Editing a minibinder against Damage response protein 1

The target is Damage response protein 1 from the powdery mildew fungus Golovinomyces cichoracearum, or possibly one domain of it.

Target sequence: MSLLERASHLKPASPPSIPAAPIPTVFRTFTPPALLPFNGQNDMPVFLAVRGKVYDVSVGRSFYGPGGPYENFAGRDASRGLAKGSFDVEMLTKDLEGPLDTLDDLNAEELESLQGWEDKFNEKYLVVGKLISVKQEQEQKNEKPKA

The starting design is a 94-residue minibinder: MEIRVYEEDLNPEDVPEAIEAKIRLIELYKDGELKDVIRVAYLTRERKGETYIVARVRVPGGGLNKVVYLRSKEELERFVEEVLEKAVEEVERQ

This is the structural model for those sequences.
Amino acid sequence: MSLLERASHLKPASPPSIPAAPIPTVFRTFTPPALLPFNGQNDMPVFLAVRGKVYDVSVGRSFYGPGGPYENFAGRDASRGLAKGSFDVEMLTKDLEGPLDTLDDLNAEELESLQGWEDKFNEKYLVVGKLISVKQEQEQKNEKPKA
Amino acid sequence: MEIRVYEEDLNPEDVPEAIEAKIRLIELYKDGELKDVIRVAYLTRERKGETYIVARVRVPGGGLNKVVYLRSKEELERFVEEVLEKAVEEVERQ
Repeated sequence: MSLLERASHLKPASPPSIPAAPIPTVFRTFTPPALLPFNGQNDMPVFLAVRGKVYDVSVGRSFYGPGGPYENFAGRDASRGLAKGSFDVEMLTKDLEGPLDTLDDLNAEELESLQGWEDKFNEKYLVVGKLISVKQEQEQKNEKPKA
Repeated sequence: MEIRVYEEDLNPEDVPEAIEAKIRLIELYKDGELKDVIRVAYLTRERKGETYIVARVRVPGGGLNKVVYLRSKEELERFVEEVLEKAVEEVERQ
């Protein structure tokens, strides 16, 4: 009998009454700790955040993934570093459980630079979510039934 | 010691204002065996009439993983030469 185990001609799941594949564009929230694994290591996609939007930059992994010039920002909020053109560790959020970088101290030139990055990213890459703080995520869970 | 150099063009449109991008591999052989690789991933950006280079240099054998900003290809080549000299010294010590 045992043809069920030997016949590997069936991997088709039951016919779906739902979309045949998950839609990767379902907008989700990311906290800084939740974003961190999307850094191109272990075949992970490369995500990064710019001004609160999380982009999938995997098609540009030669630049933003391991070994690329902008590797430091993989899985991170890249806003300050891109705005200032700096890879100093101070450009990255030190306390992933703490508040998000407000960017309130950026001058007009830095904001113009950051805007250029955001414009290119909106043109080239899919937005897969938004960045929220761990505190904001906790508040959303506690207030989930908001009208 | 044998040194082999390879270079590949990348698409600069993935980075704002980038006009050129490349990966350079510099392989260090000793006695026919690959001992280390210097990987230089760099791009040239042009902003408001000025150009500069952003480069990431990785040398696994020495644990180097560093990004630098450079004002010219001449500065890039000087930096890469310094990295190469150190990597050669480390391989020869083995």

The site combines helices and loops. The target presents the aromatic side chains of Phe63, Tyr70, Phe87 and Trp117, a loop running through Gly67, Gly68 and Pro69, and the charges of Glu71, Lys120 and Lys124. The binder meets them with several strands and a loop spanning its Leu10 to Pro16.

Every structure and binding effect here is computed, and none has been measured. Each variant is made from, and compared with, the best design so far, called the baseline.

The first variant puts asparagine in place of both Arg39 and Lys48, and it appears to disfavor binding strongly in the prediction. Arg39, on the binder's third strand, lies against target Gly67 and hydrogen-bonds to its backbone, while Lys48, in a loop, only grazes target Glu112. The variant has no reliable docked structure. Asparagine may be too short to reach Gly67, although the two edits cannot be separated.

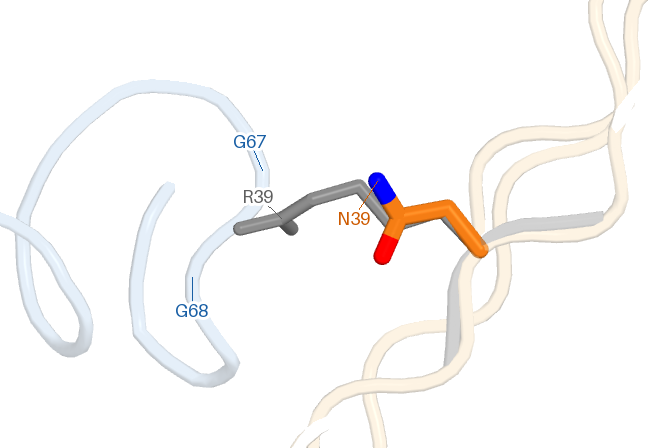
Asparagine in place of Arg39, overlaid on the baseline pose near target Gly67 and Gly68, with the old side chain gray, the new one orange and target residues blue. Throughout, dashed lines are the polar contacts of just the one model drawn; the text follows the consensus of the predictions, so the two can differ.

With methionine in place of Leu10 and tyrosine in place of Arg45, predicted affinity falls sharply. In the baseline, the loop residue Leu10 rests on target Ser62 and Phe63, and Arg45, on the third strand, lies against target Trp117. Both replacements could in principle pack on an aromatic ring, yet no convincing complex emerges, and either could be responsible.

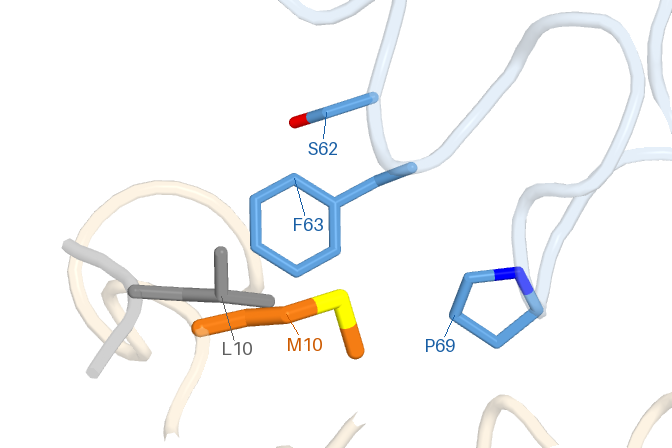
Methionine in place of Leu10, with target Ser62, Phe63 and Pro69.

The short version for methionine in place of Val15 is that binding is likely much worse. From the binder's loop, Val15 touches three target aromatics at once: Phe63, Tyr70 and Trp117. With methionine, the binder cannot be placed with confidence. A plausible reading is that this space suits a compact hydrophobic group and cannot take a longer one.

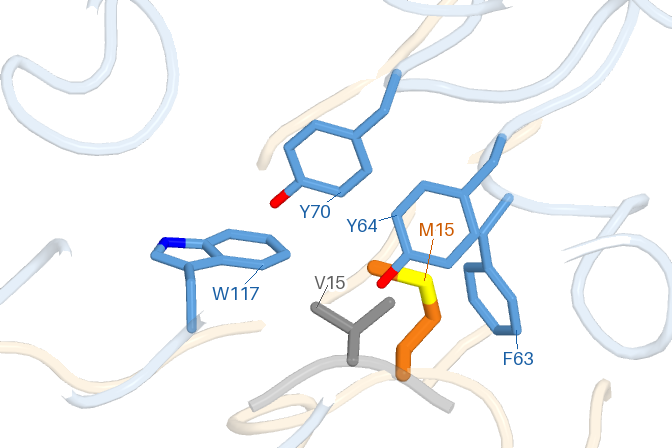
Methionine in place of Val15, overlaid on the baseline pose among target Phe63, Tyr64, Tyr70 and Trp117.

Valine in place of Ile19 is predicted to lower affinity greatly. Neither side chain, on the second strand, keeps a steady hold on the target. Elsewhere, binder Leu43 and Arg56 lose contacts with target Pro69, and binder Asn65 loses its hydrogen bond to target Glu71, while binder Val54 and Tyr69 gain contacts. The effect seems indirect, perhaps passing through the binder's own packing.

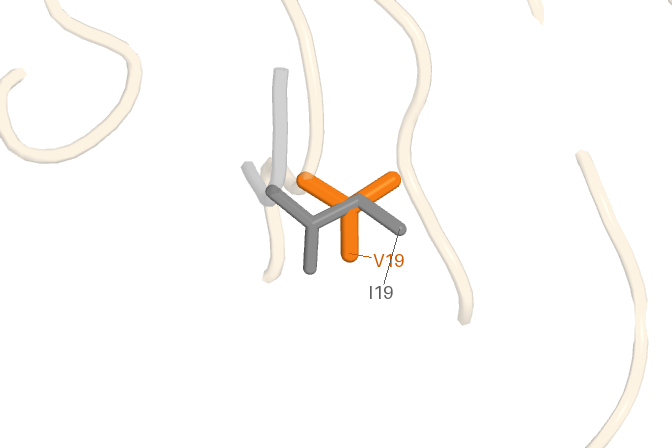
Valine in place of Ile19, with no target residue close enough to be drawn.

If isoleucine is put in place of Leu10, the binder is expected to bind far worse. The packing on target Ser62 and Phe63 gives way to an uncertain placement of the whole binder. Isoleucine matches leucine in size but branches nearer the backbone, so shape may matter here as well as hydrophobicity. The starting design remains the baseline.

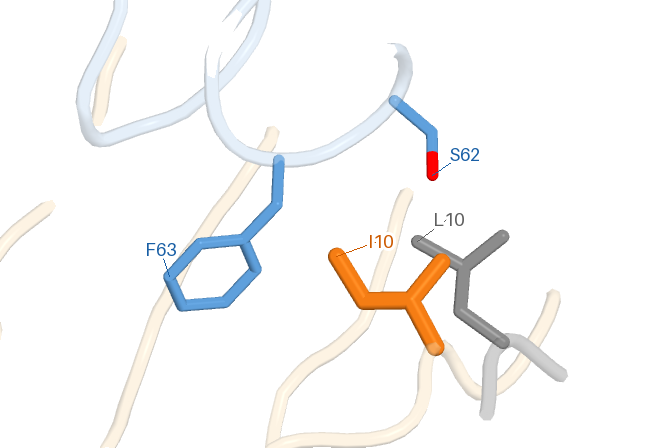
Isoleucine in place of Leu10, with target Ser62 and Phe63.

Taken together, tyrosine in place of Pro16 and serine in place of Arg47 appear to favor binding in the model. Pro16 touches target Trp117 and Lys120; tyrosine keeps both and adds Gly116, where the absence of a side chain may let a ring lie close to the helix. Ser47, on the third strand, gives up the arginine's contact with target Ser113, and binder Glu13 gains a salt bridge to Lys120. The credit belongs to the pair, and both edits enter the baseline.

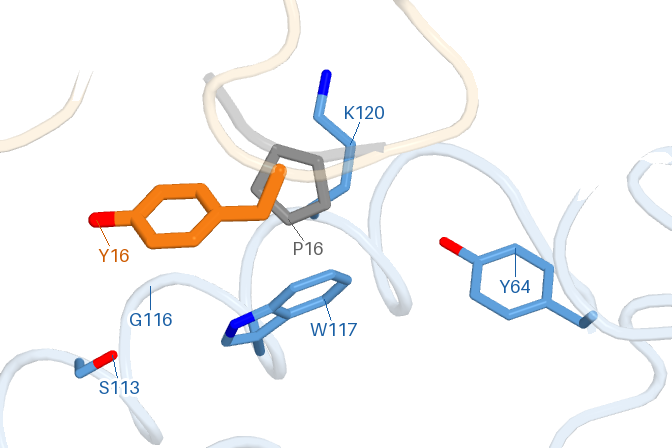
Tyrosine in place of Pro16, with target Ser113, Gly116, Trp117 and Lys120.

Phenylalanine in place of the new Tyr16 sends predicted affinity steeply down. Where tyrosine covers target Gly116, Trp117 and Lys120, phenylalanine yields no dependable pose. Only a hydroxyl has been removed, and no hydrogen bond is seen for it in the baseline, so the contacts do not explain the loss.

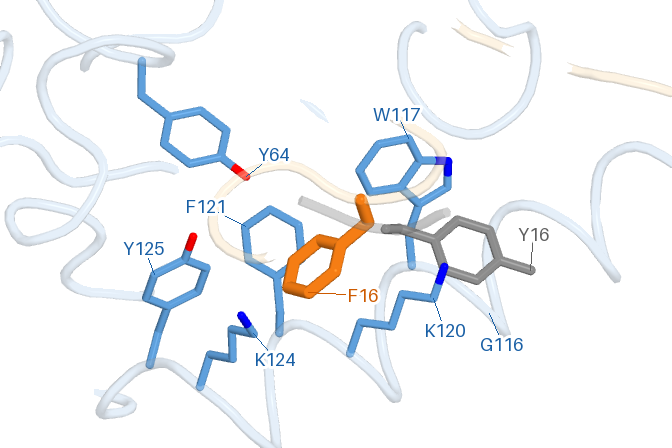
Phenylalanine in place of Tyr16, with target Tyr64, Gly116, Trp117 and Lys120.

Methionine in place of Tyr16 likely means much weaker binding. A flexible chain replaces the flat ring on the target helix bearing Trp117, and the modelled complex becomes uncertain. Since proline and tyrosine both support a defined pose and phenylalanine does not, neither hydrophobicity nor aromaticity alone accounts for this position. Tyr16 stays.

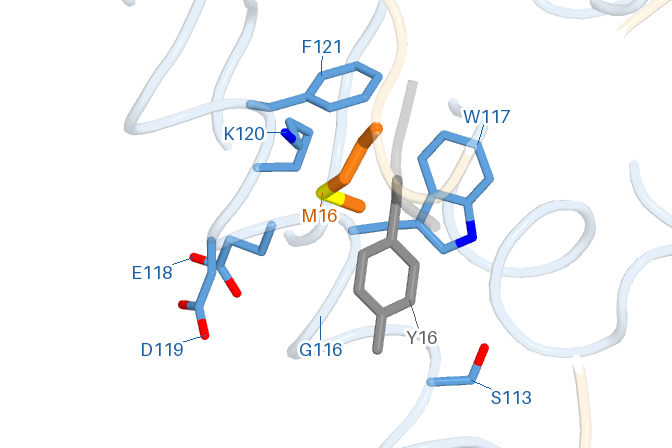
Methionine in place of Tyr16, overlaid on the baseline pose near target Gly116, Trp117 and Lys120.

The variant with lysine in place of Glu13 and threonine in place of Val15 is modelled as strongly affinity-lowering. Reversing the charge in this loop removes the salt bridge to target Lys120, and Lys13 instead makes a backbone hydrogen bond with target Lys124. Thr15 keeps target Phe63 and Tyr70 and hydrogen-bonds to Tyr64, but loses Trp117. The binder shifts, and its Asp14 loses a salt bridge to Lys124. Charge repulsion and added polarity among the aromatics could both contribute.

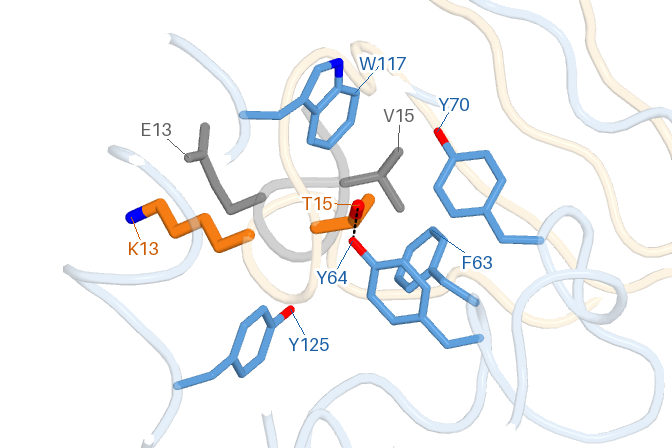
Threonine in place of Val15 and lysine in place of Glu13, with the old binder overlaid on the new pose near target Phe63, Tyr64, Tyr70 and Trp117.

With tyrosine in place of Leu43, the binder is predicted to hold the target far less well. This third-strand position still touches target Phe63, Pro69 and Tyr70, and even adds a hydrogen bond to Tyr70. However, binder Val15 loses its own contact with Tyr70. The larger ring may crowd a shared hydrophobic patch, at a cost that one hydrogen bond does not repay.

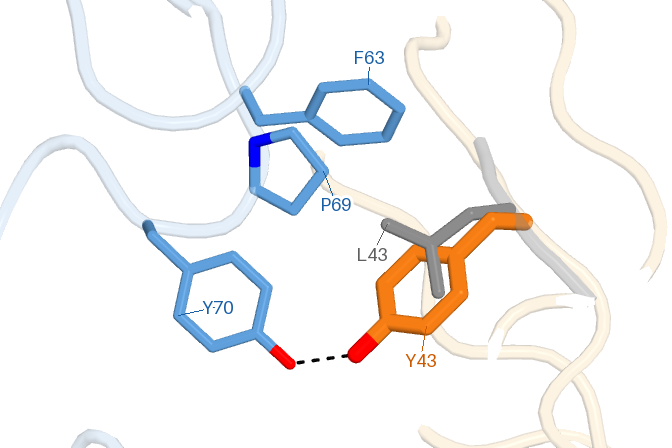
Tyrosine in place of Leu43, with target Phe63, Pro69 and Tyr70.

In combination, leucine in place of Glu13 and asparagine in place of Val15 appear to weigh heavily against predicted binding. Leucine cannot form the salt bridge to target Lys120, and asparagine brings a polar amide to the site among target Phe63, Tyr70 and Trp117. No trustworthy pose results, and the blame cannot be divided.

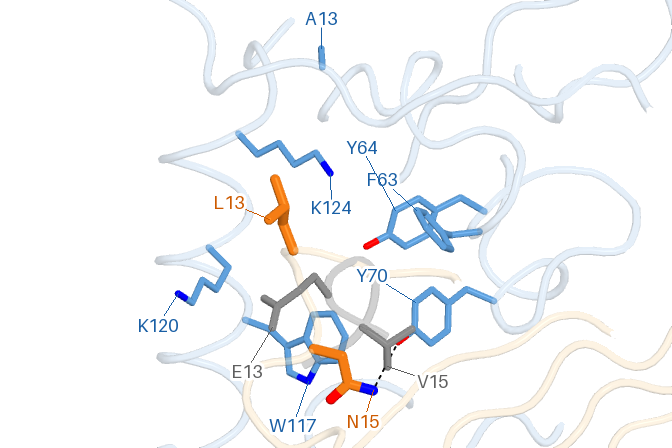
Asparagine in place of Val15 and leucine in place of Glu13, with target Phe63, Tyr70, Trp117 and Lys120.

Glutamine in place of Arg58, with tyrosine in place of Val67, brings a large drop in computed affinity. In this baseline, Arg58 on the fourth strand touches target Gly67 and pairs with target Glu71, while binder Val67 on the fifth strand meets target Phe87. The variant finds no settled position. Lost charge, added bulk or both might be the cause.

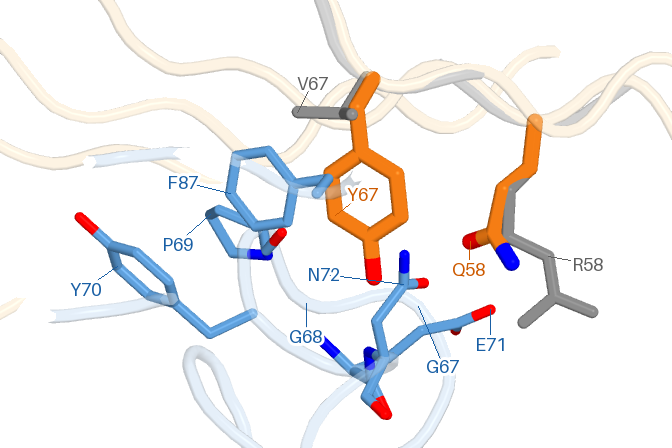
Tyrosine in place of Val67 and glutamine in place of Arg58, overlaid on the baseline pose near target Gly67, Glu71 and Phe87.

For isoleucine in place of Ala21, the outlook is much poorer predicted binding. Both side chains reach target Phe63 from the second strand, but with isoleucine the binder moves. Its Leu10 leaves target Ser62, its Glu13 loses the salt bridge to Lys120, and its Asp14 loses a backbone hydrogen bond with Tyr64. The extra bulk probably acts as a wedge, displacing the binder's loop.

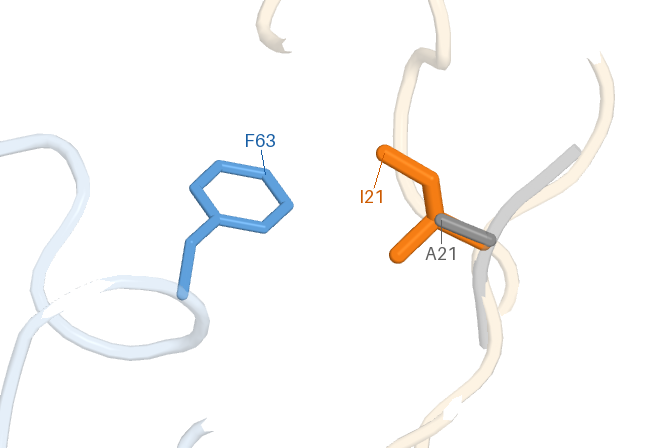
Isoleucine in place of Ala21, with the old binder overlaid on the new pose beside target Phe63.

Leucine in place of the binder's Tyr69 is predicted to enhance affinity. On the fifth strand, tyrosine touches target Phe87 and hydrogen-bonds to the backbone of target Gly85. Leucine keeps only the Phe87 contact. A smaller aliphatic group may sit more comfortably against that ring, although the contacts alone do not show why. Leu69 joins the baseline.

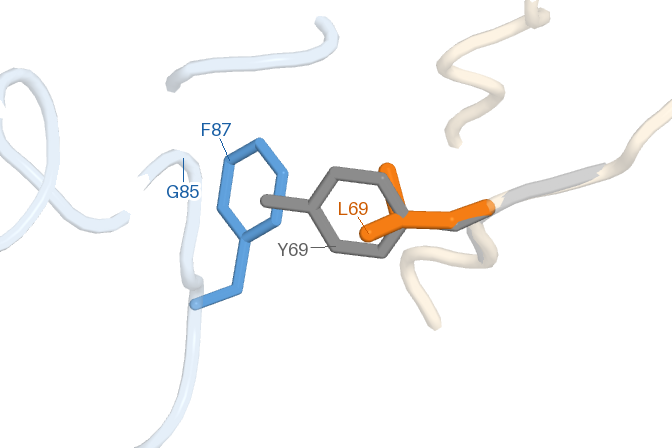
Leucine in place of Tyr69, with the old binder overlaid on the new pose near target Gly85 and Phe87.

If isoleucine then goes in place of Leu69, the binder should bind about equally well, by prediction. It too rests on target Phe87, suggesting that this spot accepts either branching pattern. Binder Tyr6 and Leu25 gain contacts with target Arg6 and Ala7, respectively, without evident benefit. Leucine is retained.

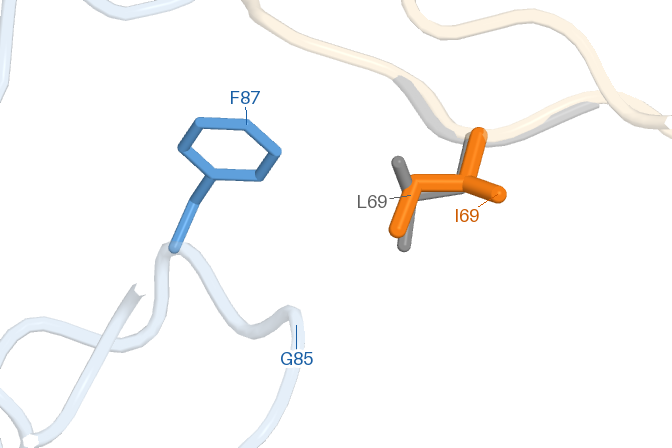
Isoleucine in place of Leu69, with target Gly85 and Phe87.

On its own, leucine in place of Ile23 appears roughly neutral for predicted binding. Ile23, on the second strand, touches target Leu4, whereas leucine makes no lasting contact. That touch on the target's N-terminal helix seems to contribute little, and the baseline is unchanged.

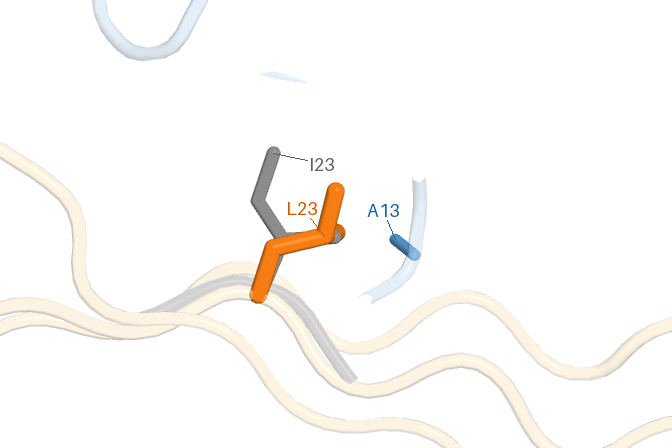
Leucine in place of Ile23, with the old binder overlaid on the new pose near target Ala13.

With isoleucine in place of Val54 and arginine in place of Val67, modelled affinity is far lower. Both binder valines touch target Phe87, as do their replacements, and Ile54 on the fourth strand also reaches target Pro69 and Tyr70. Meanwhile, binder Arg56 loses its hydrogen bond to the Pro69 backbone. Crowding, or a charge beside Phe87, may outweigh the added packing, but neither edit is tested alone.

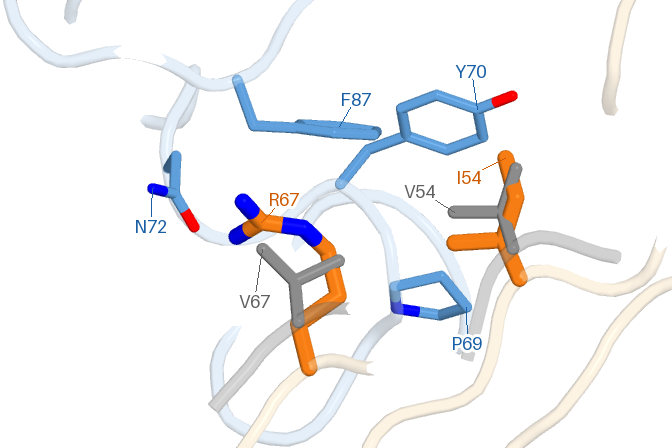
Arginine in place of Val67 and isoleucine in place of Val54, with target Pro69, Tyr70, Asn72 and Phe87.

Aspartate in place of Glu8 likely makes little difference to binding. Glu8, on the first strand, lies against target Leu3 and hydrogen-bonds to its backbone, while the shorter aspartate merely brushes target Ser2. This edge contact seems dispensable, and the edit is not carried forward.

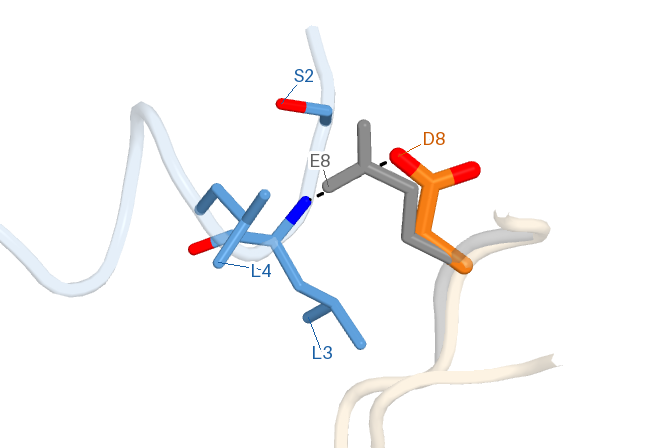
Aspartate in place of Glu8, with target Ser2, Leu3 and Leu4.

The best design overall carries tyrosine in place of Pro16, serine in place of Arg47 and leucine in place of Tyr69. It is predicted to bind far better than the starting design, with a confidently modelled interface.

Final sequence: MEIRVYEEDLNPEDVYEAIEAKIRLIELYKDGELKDVIRVAYLTRESKGETYIVARVRVPGGGLNKVVLLRSKEELERFVEEVLEKAVEEVERQ

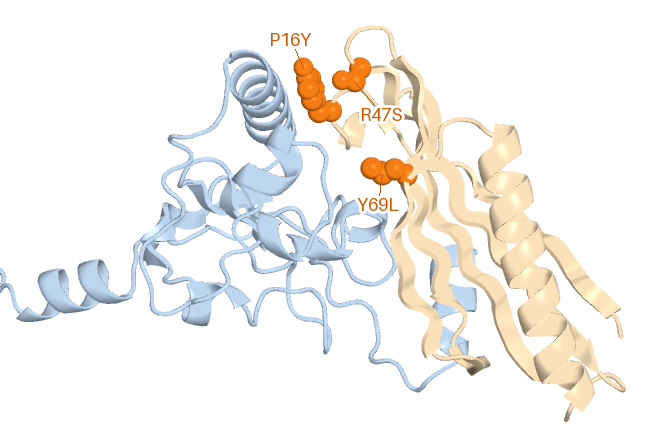
The whole final complex, with the target pale blue, the binder pale orange and the side chains that differ from the start as orange spheres.

For this target, the predictions favor closely fitted hydrophobic side chains around its Phe63, Tyr70 and Trp117: leucine at binder positions 10 and 43, valine at 15 and alanine at 21. Tyrosine is preferred at 16, where it arrives together with Ser47. Against target Phe87, they favor leucine or isoleucine at binder position 69, with the valines at 54 and 67 retained.

Around that packing, the favored design sets acidic Glu13 and Asp14 against target Lys120 and Lys124, and Arg39, Arg56 and Arg58 along the target's Gly67 to Glu71 stretch, though none of these is edited alone. Binder positions 8 and 23 tolerate conservative edits, while Ile19 is best kept despite lacking a steady target contact. The predictions argue against added bulk beside Phe63, against pairs of edits that remove salt bridges or make position 15 polar, and against assuming that an extra hydrogen bond means tighter binding.